Mutating a minibinder against a Globodera pallida Skp1_POZ protein

The target is a Skp1_POZ domain-containing protein from Globodera pallida.

Target sequence: MTMALDGSLTEEKIKRIILCQTHDGKVIGVPWNFMVQSNTFLNMWKDLGMEDHIVAGHQEQVDEFIFPLNEISKPIFDQILKWMENHENQSETKLNEDSLTNERVWFTLTDWERKFFDVDFEVLKDYMMAANFLDLRSLYFYAIQEGTRCIMDREPMEVREMLGLDTE

Starting minibinder: NMTKKEKKIKIYQEHMVEFFQLLVVRKRKVLAIEAAEDGDKAEKKKKAVQDEFEEKLEAALDELEEKLNAV

All structures and outcomes here are computed predictions, and none has been tested in the lab.

The first trial is F53R, in the binder's second helix, where F53 only grazes the target's L163 and G164. The mutant is far less likely to bind, by the model, which cannot place it reliably. So slight a contact doesn't explain this, but the phenylalanine may support the binder's own fold.

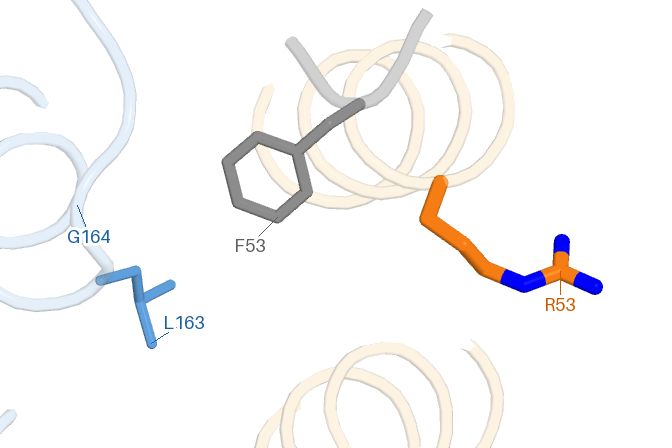
F53R near the target's L163 and G164, with the old side chain in gray, the new one in orange and target residues in blue. The close-ups each come from a single predicted structure, whose polar contacts are dashed; some don't hold up in repeat predictions, and the text doesn't count them.

Next come E6I and K10M, in the first helix. E6 rests against the target's V105, and K10 brushes V105 and N102. The pair is predicted to be neutral. M10 settles against V105 while I6 hardly reaches it, so one contact may simply replace another.

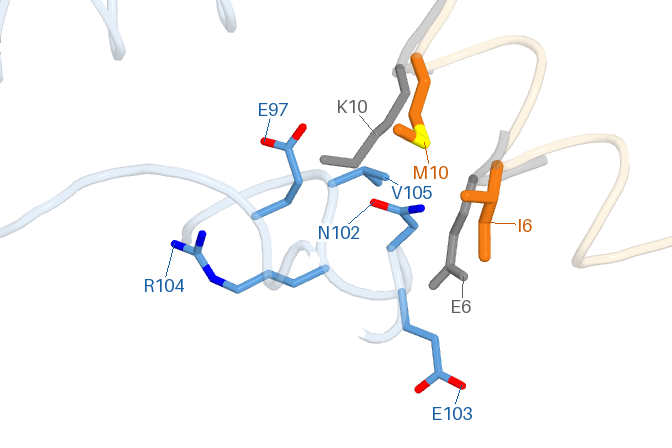
E6I and K10M beside the target's N102, R104 and V105.

L57V and L61E alter the second helix, where L57 meets the target's L163 and L165, and L61 lies along its R160. Expected binding stays about the same. Both new side chains keep those partners, suggesting some tolerance here.

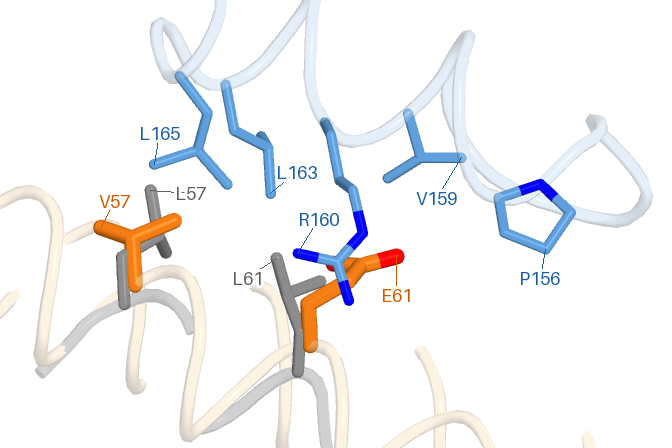
L57V and L61E with the target's R160, L163 and L165.

In the next trial, F19L shrinks a side chain touching the target's I151 and L163, and E58R reverses a charge that forms a salt bridge with its R160. This design is expected to be a weaker binder. L19 scarcely reaches its partners, and R58 pairs with the target's E168 instead. Looser packing or a positive charge beside R160 could each be responsible.

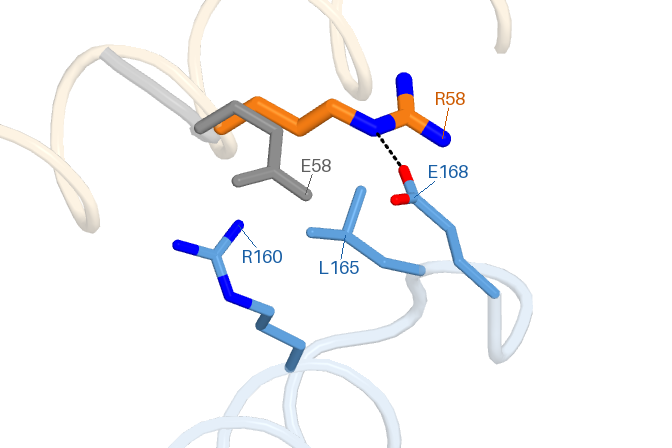
E58R among the target's R160, L165 and E168.

Y12L comes with V17I. Y12 spans the target's T148, I151 and M152, while V17 touches its I144. The model sees little difference. L12 retains only M152 and I17 stays on I144, so the tyrosine's wider reach may be dispensable.

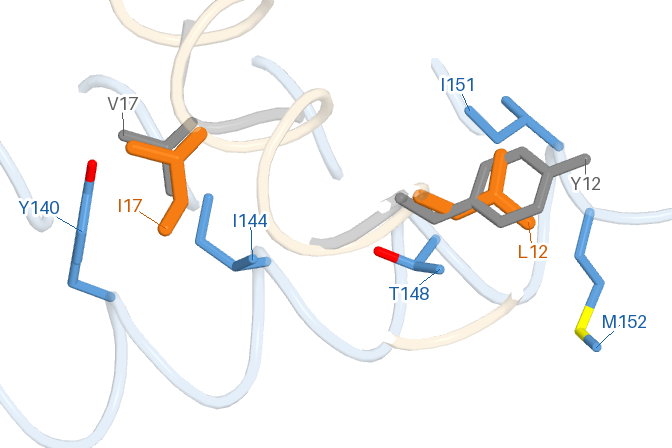
Y12L and V17I with the target's Y140, I144, T148, I151 and M152.

V17Y puts an aromatic ring in place of the valine against the target's I144. The mutation is predicted to be neutral. The tyrosine also reaches the target's Y140, but this extra contact apparently adds little.

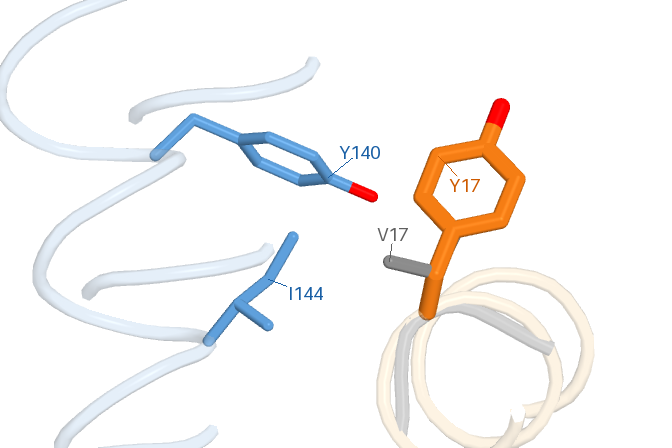
V17Y next to the target's Y140 and I144.

E6Y and V17Q replace the residues touching the target's V105 and I144, respectively. The result is about as likely to bind as the parent sequence, by the model. Y6 makes no lasting contact, and Q17 meets the target's Y140 and I144. The V105 contact seems expendable.

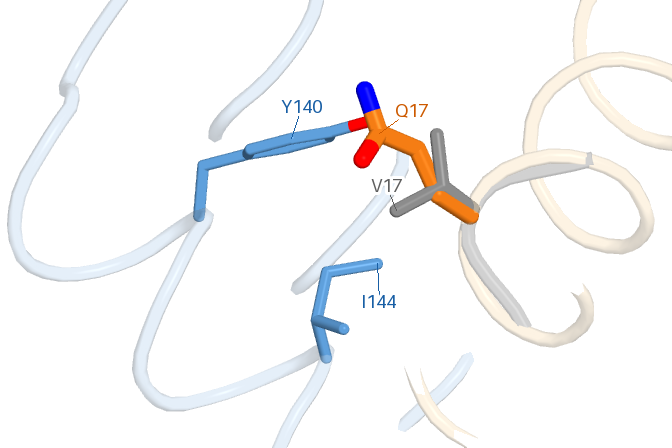
V17Q with the target's Y140 and I144.

Q13L and H15F both make the first helix more hydrophobic. Q13 hydrogen bonds to the backbone of the target's V105 and touches W106 and T148, while H15 has no consistent partner. Together they are predicted to be beneficial, and this design becomes the parent sequence. L13 gives up the hydrogen bond but keeps W106 and T148, and F15 reaches the target's I151 and L163. The binder's M16 and F19 also pick up the target's F121. Broader nonpolar packing is the likely reason, though neither mutation can take the credit alone.

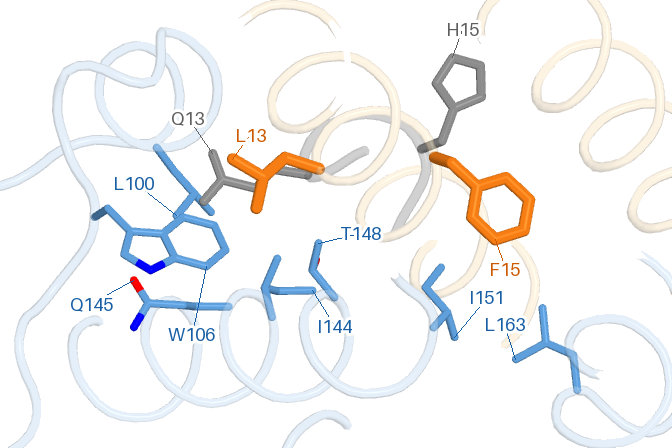
Q13L and H15F with the target's W106, T148, I151 and L163.

K7R changes a first-helix lysine that does not regularly meet the target. Predicted binding is essentially unchanged. The arginine keeps the charge and finds no stable partner either.

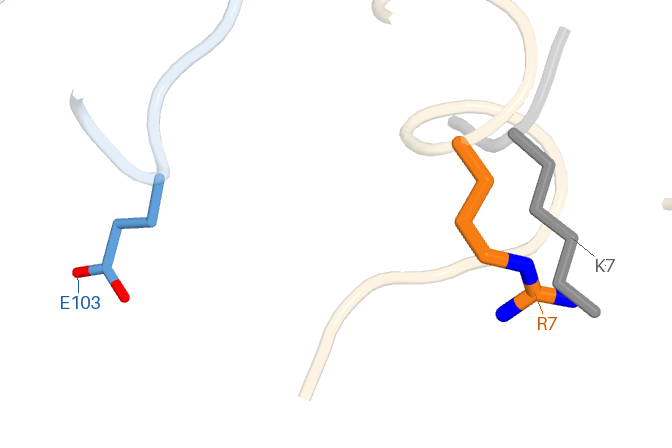
K7R near the target's E103.

F15I and V17A shrink two side chains. F15 lies against the target's I151 and L163, and V17 now only skims its Y140 and I144. The combination is predicted to be neutral. I15 loses L163 and just grazes I151, while A17 sits against I144. Either both changes matter little or their effects offset.

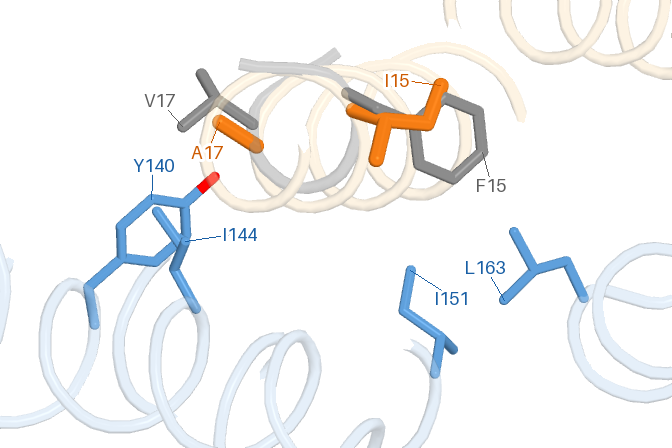
F15I and V17A with the target's Y140, I144, I151 and L163.

V25E adds a charge at a first-helix position clear of the target. By the model, binding is no more or less likely. The glutamate also stays out of the interface, which probably explains why.

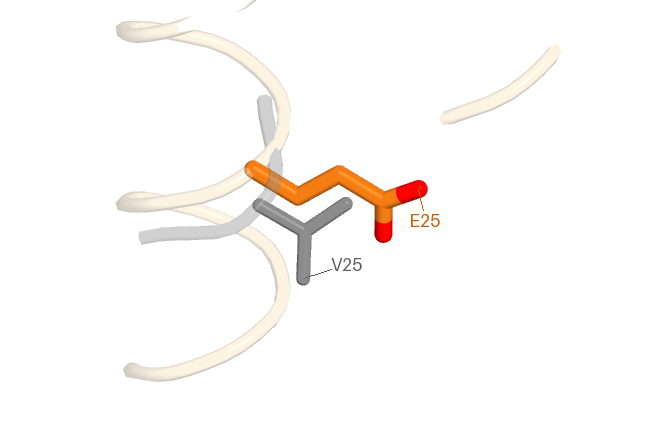
V25E, with no target residue close enough to be drawn.

The next trial pairs I9L, where I9 touches the target's W106 and M152, with L57F, where L57 touches its L163 and L165. Expected binding holds level. L9 keeps the same partners, and F57 trades L165 for R160. Both sites seem to accept other hydrophobic shapes.

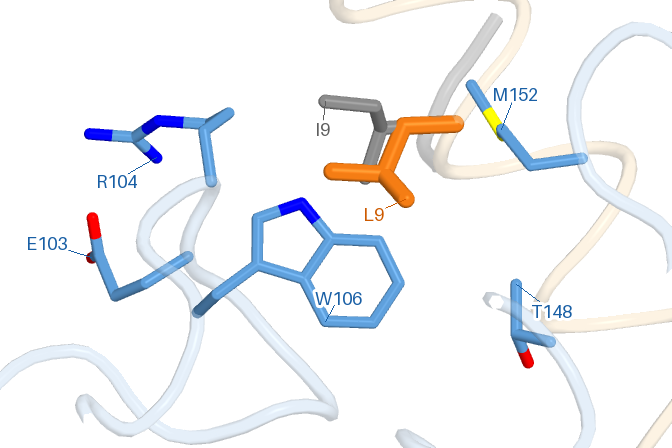
I9L with the target's W106, T148 and M152.

F15I is now tried alone, removing the ring that contacts the target's I151 and L163. It is predicted to be neutral. The isoleucine keeps just a glancing contact with I151, so the ring appears not to be essential in this parent sequence.

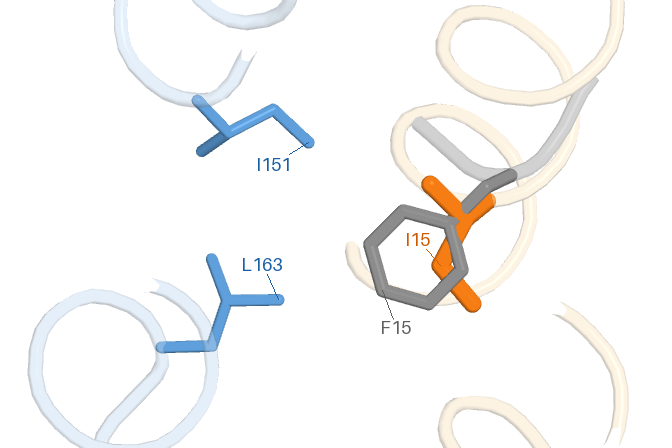
F15I beside the target's I151 and L163.

L13M and F20W follow. L13 meets the target's W106 and T148, and F20 sits among its M128, M129, N132, Y140 and I144. The model expects a binder of similar strength. M13 keeps only W106, while W20 shifts away from M129 and N132 to reach F121, L124, K125 and A143. There seems to be room for a larger ring, with no evident reward in this pairing.

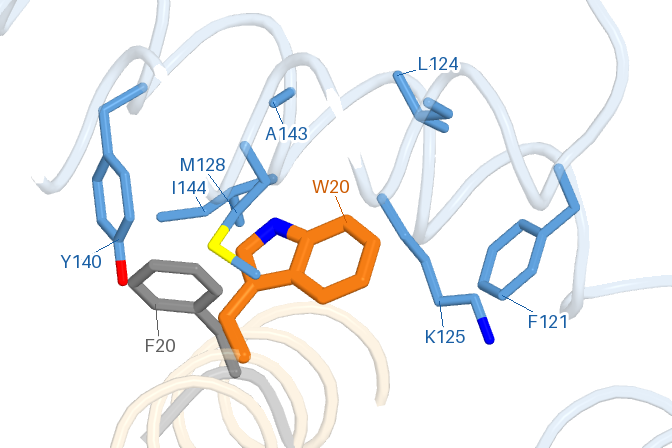
F20W among the target's F121, K125, M128, Y140, A143 and I144.

V17A on its own trims the valine that skims the target's Y140 and I144. This design is expected to be a stronger binder and becomes the parent sequence. The alanine itself makes little contact, but the binder's Q21 now hydrogen bonds to the target's Y140, F20 reaches A143, and L23 meets M128. Alanine favors helices, and its small size may let this one seat better, which the larger residues tried here would not. The earlier pairing with F15I showed no such gain, hinting that F15 matters once position 17 is small.

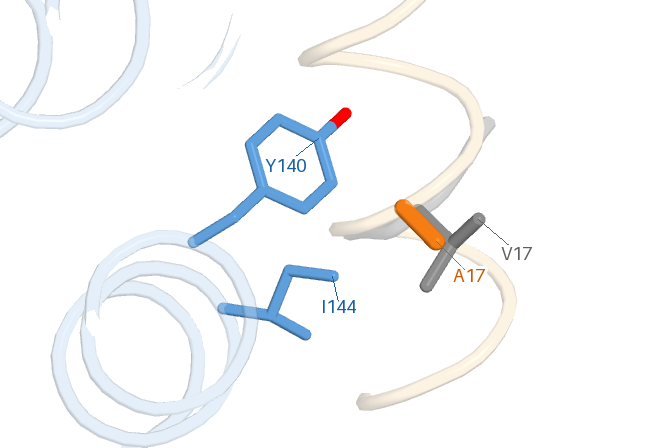
V17A beside the target's Y140 and I144.

F20I and E65W change one residue in each helix. F20 contacts the target's M128, Y140, A143 and I144, while E65 brushes its P156. The pair is predicted to be neutral. I20 loses A143 and the binder's Q21 loses its hydrogen bond, but W65 lies against the target's P156 and V159, possibly compensating.

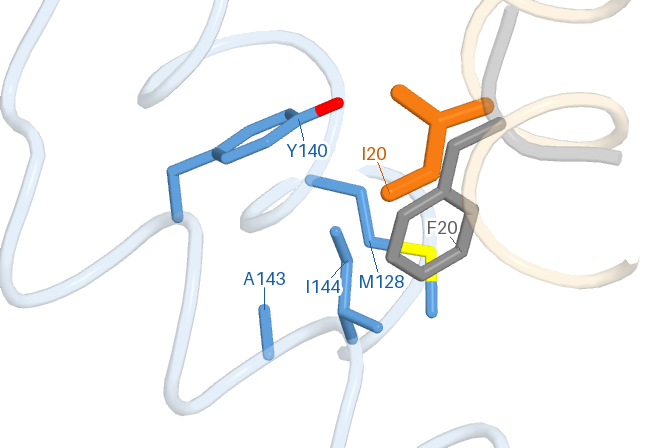
F20I with the target's M128, Y140, A143 and I144.

A17V restores the valine near the target's Y140 and I144, and E58W replaces the glutamate that bridges to its R160 and touches L165. The mutant is less likely to bind, by the model. W58 lies against R160 and L165 without a salt bridge. V17 presses on I144, and the binder loses both the Q21 hydrogen bond and F20's contact with A143. Undoing V17A could account for the decline by itself, so the cost of E58W is uncertain.

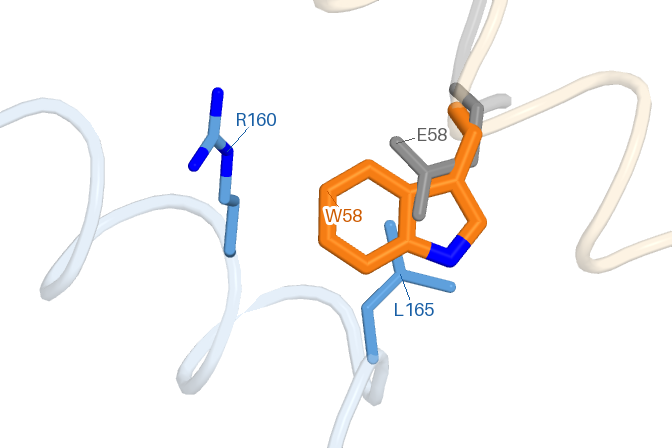
E58W with the target's R160 and L165.

The best design overall carries Q13L, H15F and V17A. The model places it confidently and finds it far more likely to bind than the starting sequence.

Final minibinder: NMTKKEKKIKIYLEFMAEFFQLLVVRKRKVLAIEAAEDGDKAEKKKKAVQDEFEEKLEAALDELEEKLNAV

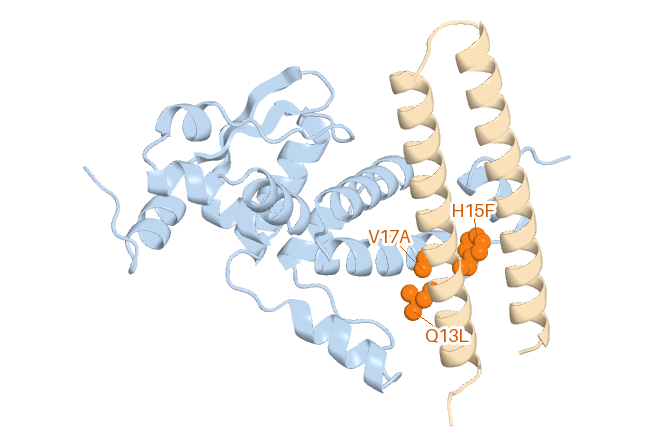
The final complex, with the target in pale blue, the binder in pale orange and side chains that differ from the start as orange spheres.

For this target, the predictions favor a broad hydrophobic face on the binder's first helix. I9, Y12 and L13 cover the target's W106, T148 and M152. F15, M16 and F19 cover its F121, I151 and L163, and F20, L23 and V24 gather around its M128. Positions 9, 12, 13 and 20 tolerate other nonpolar side chains in the combinations tried. Position 17 does best as a small alanine, with Q21 hydrogen bonding to the target's Y140. On the second helix, a hydrophobic residue at 57 meets the target's L163, and the acidic E58 pairs with its R160.

The predictions argue most strongly against arginine in place of the binder's F53, little as that residue touches the target. Keeping F19 and E58 is also prudent, although neither was changed alone. Extra bulk at position 17, or new hydrophobic residues at 6 and 10, brings no predicted gain.